Mutating a nanobody against a Sphingomonas DUF86 domain-containing protein

Target, the DUF86 domain-containing protein from Sphingomonas: MSSDRVTTRLQDIVDNADWIAEYLGDYDLERFRRDRKTADAVERCLARISEAIVQIGPEEATRVGIVLPWHDVRSLGNRLRHEYRRINRSMIFETARNDIPALRQTALKALEN

Starting nanobody, numbered sequentially along the chain: QVQLAETGGGLVQPGGARTLSCAASESLSSPKVVGWYRQAPGKPRELVAEILRRGDTFYGDSLKGRFTISRDNAANTVNLQMNNLAPEDTALYYCNAAISFLLGEPEYWGQGTQVTVSS

Modelled complex:
Amino acid sequence: MSSDRVTTRLQDIVDNADWIAEYLGDYDLERFRRDRKTADAVERCLARISEAIVQIGPEEATRVGIVLPWHDVRSLGNRLRHEYRRINRSMIFETARNDIPALRQTALKALEN
Amino acid sequence: QVQLAETGGGLVQPGGARTLSCAASESLSSPKVVGWYRQAPGKPRELVAEILRRGDTFYGDSLKGRFTISRDNAANTVNLQMNNLAPEDTALYYCNAAISFLLGEPEYWGQGTQVTVSS
């Protein structure tokens, strides 16, 4: 993948992470689970982030500091399309609140180099 | 690979109480979500309770107030305290742990423990 394409995918990660932060605001878990519109918006942002990481690929992701269990990442798009509608908004909330901010910072740092 | 084992099931009289326990081969403080589900014969599996890595809890609508989920880090268990049991609570109760980065893989289920509330 060319460095322009990696840069574009890193920007996608940052943009969608920022949208997640905006959509989540100060929601707690209970409010998030009861708000289908917000949960669906956050889920879509997570799907875009997952696809961007898959497109970057394991070698480039490791070089820029994105460390992930790659079997899980590669299957995530399928799971978001087929299983995610049935799976737990609590998982979406936990990931979006507690994991995505660090991923954003890693992607942002990679863009500044 | 995480192995989950449920204990605490059995026969209970109406109005009675039970505590179910979910033990794991690995730490239960690492998964993003640990939960209890139940399934009666011929019915879909339904959420009973969840506890998130940071301690937030969520309960199925009909179960709030009677059931309490908690984590015991010293014992490495996630427990479900059930009070005022009724025949409609009869079901196979499952522990579930979801531990992957970026949603859902891998997710682990126990074999289940049967709770039967006699009439």
């Amino acid at each position: 993948m060319s460095s322009d394409r990696v840069t574009t995918r890193l920007q996608d990660i940052v943009d969608n992470a920022d949208w997640i932060a905006e959509y989540l605001g100060d929601y707690d878990l209970e409010r998030f689970r009861r708000d289908r519109k917000t949960a669906d918006a956050v889920e879509r942002c997570l799907a875009r982030i997952s696809e961007a990481i898959v497109q970057i690929g394991p070698e480039e992701a490791t070089r820029v500091g994105i460390v992930l269990p790659w079997h899980d990442v590669r299957s995530l798009g399928n799971r978001l399309r087929h299983e995610y509608r049935r799976i737990n908004r609590s998982m979406i909330f936990e990931t979006a609140r507690n994991d995505i901010p660090a991923l954003r910072q890693t992607a942002l740092k990679a863009l500044e180099n | 690979q995480v192995q989950l084992a449920e204990t605490g099931g059995g026969l209970v009289q109406p109005g009675g109480a039970r505590t179910l326990s979910c033990a794991a081969s690995e730490s239960l403080s690492s998964p993003k979500v640990v939960g209890w589900y139940r399934q009666a014969p011929g019915k879909p599996r339904e959420l009973v309770a969840e506890i998130l890595r940071r301690g937030d809890t969520f309960y199925g609508d009909s179960l709030k107030g009677r059931f309490t989920i908690s984590r015991d880090n010293a014992a490495n268990t996630v427990n479900l305290q059930m009070n005022n049991l009724a025949p409609e609570d009869t079901a196979l109760y499952y522990c579930n742990a979801a531990i992957s980065f970026l949603l859902g893989e891998p997710e682990y289920w126990g074999q289940g423990t049967q709770v039967t509330v006699s009439s």

All structures and binding effects described here were predicted by computation, and none were measured.

1. The first round applied p.Lys32His + p.Arg53Asn + p.Arg54His + p.Asp56Ile to the starting nanobody, the initial baseline. Binder Lys32 and Arg53 had formed salt bridges with target Asp99, and Arg53 also with target Glu94, while binder Arg54 and Asp56 touched target Asn98 and Leu29, respectively. The set was predicted to be deleterious and was dropped. No reliable binding pose emerged, plausibly because positive charges facing an acidic patch had been removed.

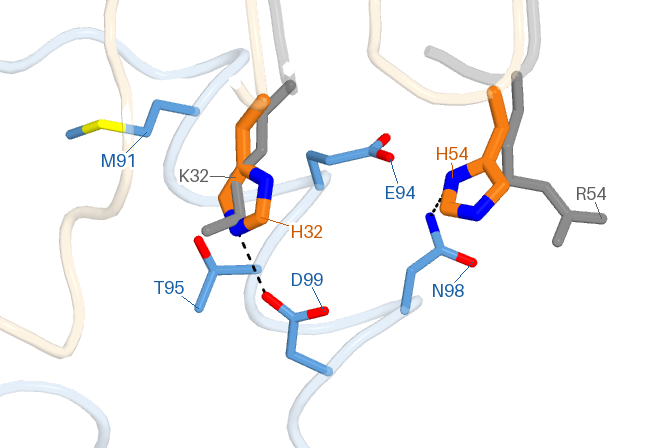
Binder p.Lys32His and p.Arg54His near target Glu94, Asn98 and Asp99, with old side chains gray, new ones orange and target residues blue. Dashes in these pictures mark polar contacts in a single prediction; some don't hold up in repeat predictions, and the text doesn't count them.

2. Next came p.Leu52Tyr + p.Leu103Tyr. Binder Leu52 in CDR2 had rested against target Leu29, Ser90 and Glu94, and binder Leu103 in CDR3 against target Leu46 and Tyr84. The pair came out far behind in the prediction and was discarded. The complex could not be modelled with confidence, so one or both sites may have lacked room for an aromatic ring.

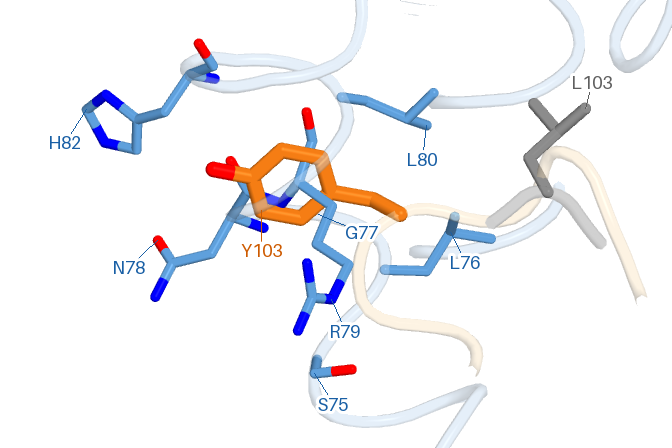
Binder p.Leu103Tyr with target Leu76, Arg79 and Leu80.

3. The mutation p.Val33Ile enlarged a CDR1 residue that touched target Ser90 and Met91. It was predicted to be neutral, and valine stayed. Isoleucine met the same partners, suggesting that the extra carbon fitted but added little.

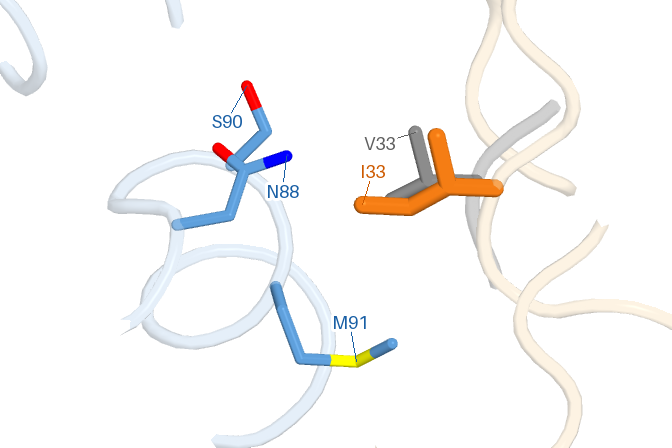
Binder p.Val33Ile beside target Asn88, Ser90 and Met91.

4. In p.Lys32Arg + p.Phe101Leu, the original lysine had paired with target Asp99 and lain along Met91, Glu94 and Thr95, while the CDR3 phenylalanine touched target Leu68 and Pro69. The variant came out about level in the prediction and was not adopted. The pose shifted, with binder Arg32 keeping the salt bridge and Leu101 reaching target Leu76, Ile87, Met91 and Ile92. Binder Arg53 lost its salt bridges, so gains and losses may have cancelled.

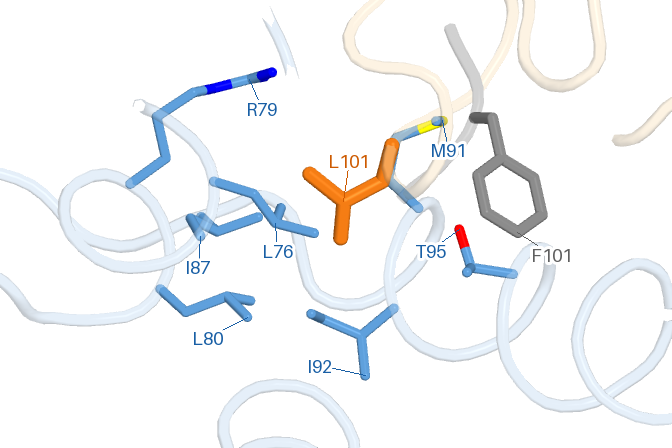
Binder p.Phe101Leu among target Leu76, Ile87, Met91 and Ile92.

5. This round tried p.Arg54Lys, at a CDR2 position in contact with target Asn98. It was predicted to be beneficial and entered the baseline. Lysine kept both the positive charge and the same partner, so the contacts did not explain the gain.

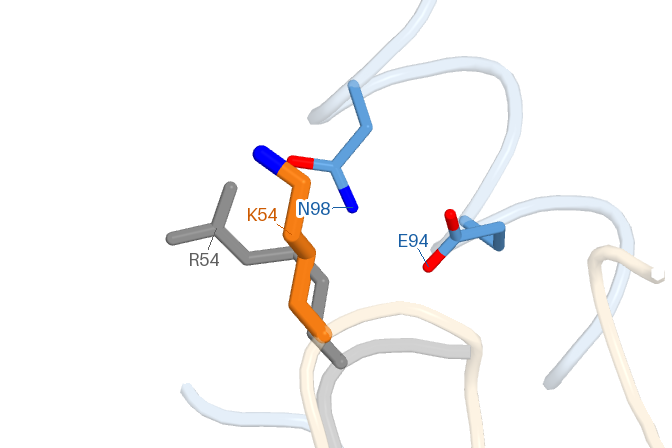
Binder p.Arg54Lys near target Glu94 and Asn98.

6. The next set was p.Glu50Thr + p.Asp56Tyr + p.Phe58Tyr + p.Leu102Val. Binder Glu50 had made a salt bridge with target Arg33 and hydrogen bonds to target Asn88 and Ser90. The aspartate had touched target Leu29, the phenylalanine Glu30 and Arg33, and the leucine Leu76. Predicted to be strongly deleterious, the set was rejected. It gave no dependable pose; threonine, short and uncharged, probably could not maintain the glutamate's polar network, though the other mutations may have contributed.

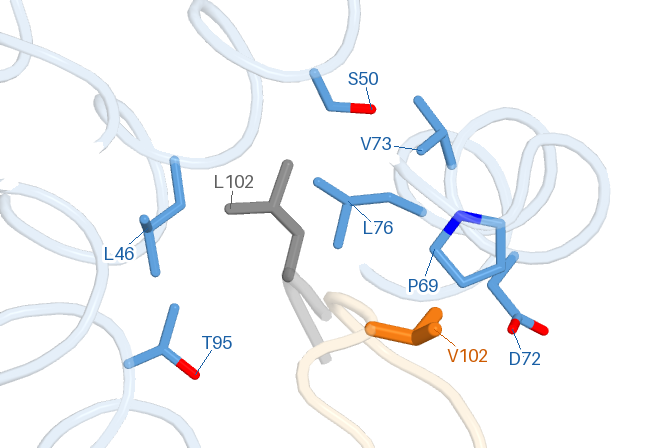
Binder p.Leu102Val with target Leu46, Ser50 and Leu76.

7. With p.Asp56Lys + p.Leu102Asp, a charge was reversed beside target Leu29 and another introduced beside target Leu76. The pair was predicted to be very harmful, and the baseline stood. The nanobody could not be placed reliably. Burying a carboxylate where leucine had met a hydrophobic surface was a likely cost, although not separable from the charge reversal.

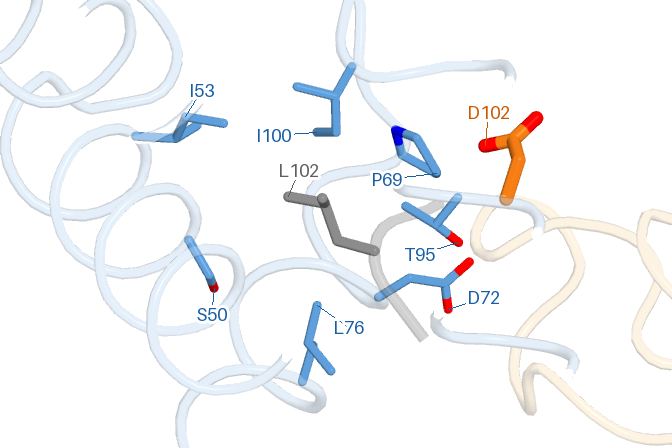
Binder p.Leu102Asp with target Ile53, Asp72 and Leu76.

8. This round combined p.Leu52Pro + p.Lys54Ala + p.Asp56Gly + p.Glu105Val. The CDR2 residues had together covered target Leu29, Phe93, Glu94 and Asn98, while binder Glu105 only grazed target His71, Asp72, Ser75 and Arg79. The variant fell far behind in the prediction and was set aside. No trustworthy pose remained, perhaps because CDR2 lost side-chain contacts while proline constrained its backbone and glycine loosened it.

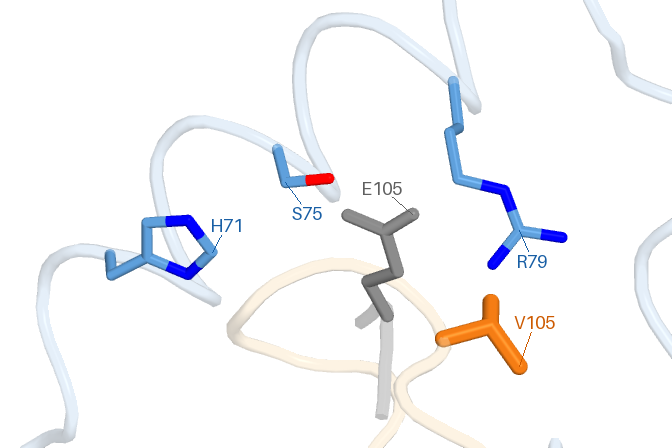
Binder p.Glu105Val with target His71, Ser75 and Arg79.

9. The pair p.Arg53Lys + p.Phe101Tyr replaced the arginine bridging target Glu94 and Asp99 and the phenylalanine lying on target Leu68. It was predicted to be harmful and was not kept. Binder Lys53 found no lasting partner, and Tyr101 only brushed target Asp72, Thr95 and Asp99. Arginine's broad guanidinium group may have spanned the two acids better than lysine could, and the new hydroxyl may have suited a nonpolar site poorly.

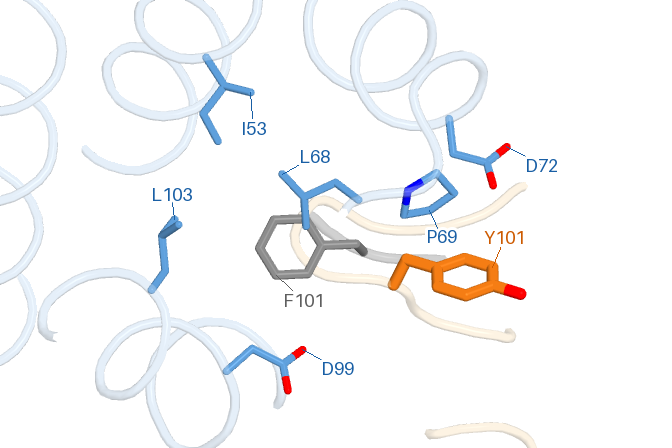
Binder p.Phe101Tyr near target Leu68, Pro69, Asp72 and Asp99.

10. Then came p.Val33Ile + p.Glu50Ile + p.Phe58Tyr + p.Leu103Met. The valine had touched target Ser90 and Met91, the glutamate Arg33, Asn88 and Ser90, and the phenylalanine Glu30 and Arg33. Binder Leu103 had nestled among target Leu46, Ile87, Met91 and Ile92, with a backbone hydrogen bond to target Arg79. The combination was predicted to be severely deleterious and was abandoned. Its pose was uncertain, and losing binder Glu50 was again a plausible cause, possibly compounded by replacing the leucine.

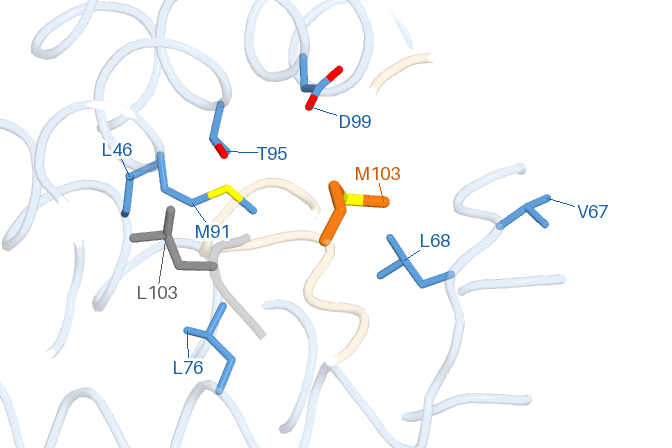
Binder p.Leu103Met with target Leu46, Leu76 and Met91.

11. In p.Phe58Tyr + p.Pro106Thr, the phenylalanine had lain against target Glu30 and Arg33, and the proline had no stable partner. The pair came out ahead in the prediction and became the baseline. Binder Tyr58 contacted target Leu29 and Arg33, binder Thr106 skimmed target Asp72, and binder Glu105 settled against target Arg79. Either the altered ring contacts or a freer CDR3 backbone could have helped. The result also made Tyr58 an unlikely culprit in rounds 6 and 10.

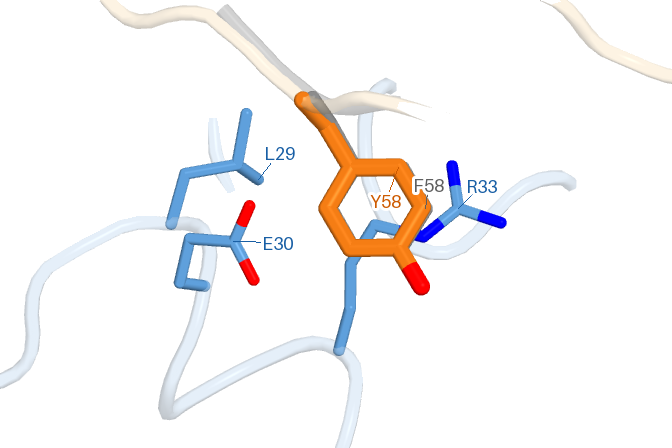
Binder p.Phe58Tyr beside target Leu29, Glu30 and Arg33.

12. The following set was p.Leu52Thr + p.Asp56Gly + p.Tyr59Pro + p.Leu103Arg. Binder Leu52 had touched target Leu29, Phe93 and Glu94, binder Asp56 target Leu29, and binder Leu103 target Leu46 and Ile87; the tyrosine had no persistent contact. The set was predicted to be highly harmful, leaving the baseline unchanged. No convincing complex formed in the model. Lost hydrophobic packing, a charge at a nonpolar site and backbone strain from proline were all possible reasons.

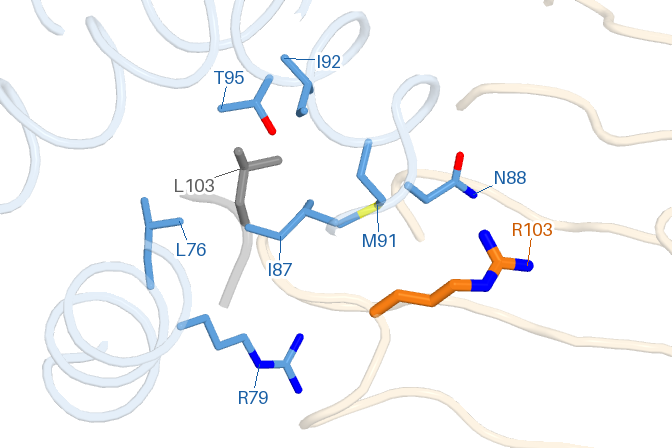
Binder p.Leu103Arg with target Arg79, Ile87 and Met91.

13. This round introduced p.Val34Leu + p.Ala98Glu + p.Gly104Asp + p.Glu105Val. The original valine had no steady partner, the alanine touched target Met91, and the glycine grazed target Ser75 and Leu76. Binder Glu105 had held target Arg79 through a salt bridge and a backbone hydrogen bond. The set was predicted to be helpful and was carried forward. The new Glu98 hydrogen-bonded to target Asn88, binder Asp104 leaned on target Leu76, and binder Val105 covered target Met91, while binder Leu34 stayed unengaged. Together these contacts apparently outweighed the lost salt bridge and a new close approach between the like charges of binder Asp56 and target Glu94.

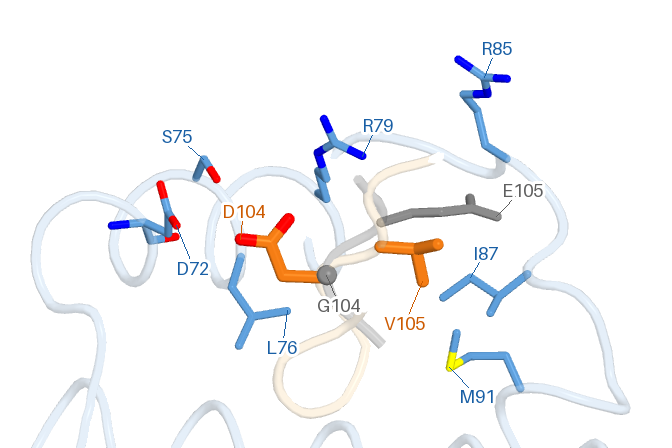
Binder p.Gly104Asp and p.Glu105Val near target Leu76, Arg79 and Met91.

14. The mutations p.Ser100Arg + p.Leu103Arg replaced a serine on target Met91 and a leucine among target Glu43, Leu46, Ala47 and Ile87. They came out far behind in the prediction and were dropped. Binder Arg100 made only glancing contact with target Met91 and Thr95, as did binder Arg103 with target Ile87. Binder Lys32 lost its hydrogen bond to target Thr95, and binder Phe101 left target Leu68. The long, charged side chains probably kept CDR3 from seating on this largely hydrophobic surface.

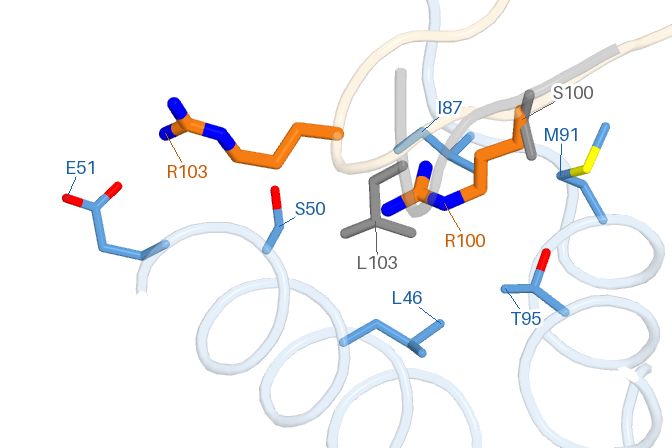
Binder p.Ser100Arg and p.Leu103Arg with target Leu46, Ile87, Met91 and Thr95.

15. In p.Pro31Phe + p.Ile99Trp, the CDR1 proline had no consistent target contact, and the CDR3 isoleucine only brushed target Met91. The pair was predicted to be beneficial and joined the baseline. Binder Phe31 still lacked a partner and Trp99 lightly touched target Pro69 and Met91, but binder Ser100 gained a hydrogen bond to target Thr95. The benefit may therefore have been indirect, through loop shape.

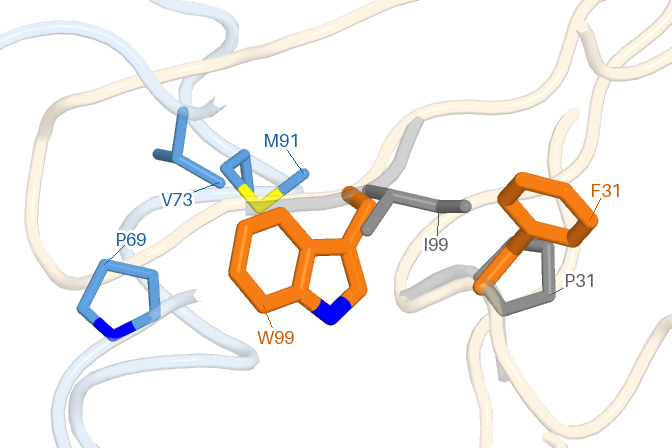
Binder p.Pro31Phe and p.Ile99Trp with target Pro69, Val73 and Met91.

16. The mutation p.Tyr58Glu replaced the ring lying across target Leu29, Glu30 and Arg33. It was predicted to be strongly deleterious, so tyrosine stayed. No reliable pose was found. Although glutamate might have paired with target Arg33, it probably sacrificed the ring's packing and was repelled by target Glu30.

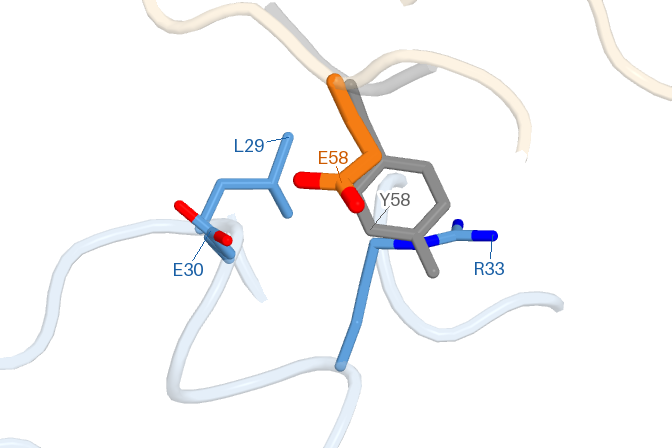
Binder p.Tyr58Glu beside target Leu29, Glu30 and Arg33.

The best design was the baseline from round 15, carrying p.Pro31Phe + p.Val34Leu + p.Arg54Lys + p.Phe58Tyr + p.Ala98Glu + p.Ile99Trp + p.Gly104Asp + p.Glu105Val + p.Pro106Thr. It came out far ahead of the start in the prediction, with a confidently modelled interface.

Final nanobody: QVQLAETGGGLVQPGGARTLSCAASESLSSFKVLGWYRQAPGKPRELVAEILRKGDTYYGDSLKGRFTISRDNAANTVNLQMNNLAPEDTALYYCNAEWSFLLDVTEYWGQGTQVTVSS

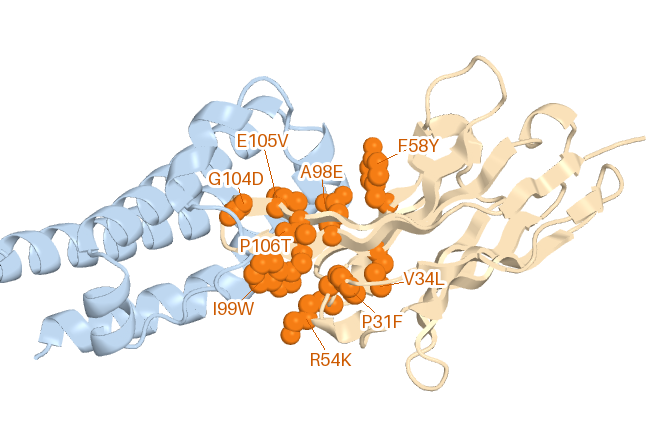
The final complex, with the target pale blue, the binder pale orange and side chains that differ from the start as orange spheres.

Against this target, the predictions favored positive charges at binder positions 32 and 53, facing target Glu94 and Asp99, with arginine apparently preferred at 53. Lysine did better than arginine at binder position 54. They also favored binder Glu50 for its network with target Arg33, Asn88 and Ser90, a leucine at binder position 52, and an aromatic ring at 58.

In CDR3, the predictions favored nonpolar side chains at binder positions 101 to 103. In the final model, the phenylalanine met target Leu68, Pro69 and Leu76, and the two leucines covered a surface including target Leu46, Ile49 and Ile87. Binder Glu98 and Ser100 added hydrogen bonds, while binder Val33 and Val105 rested on target Met91.

The predictions argued against glutamate at binder position 58, charged residues at 100, 102 or 103, proline or glycine substitutions in CDR2, and replacing binder Glu50 or Leu52. Only the first of these was tested alone, so the rest remained inferences from combined mutations.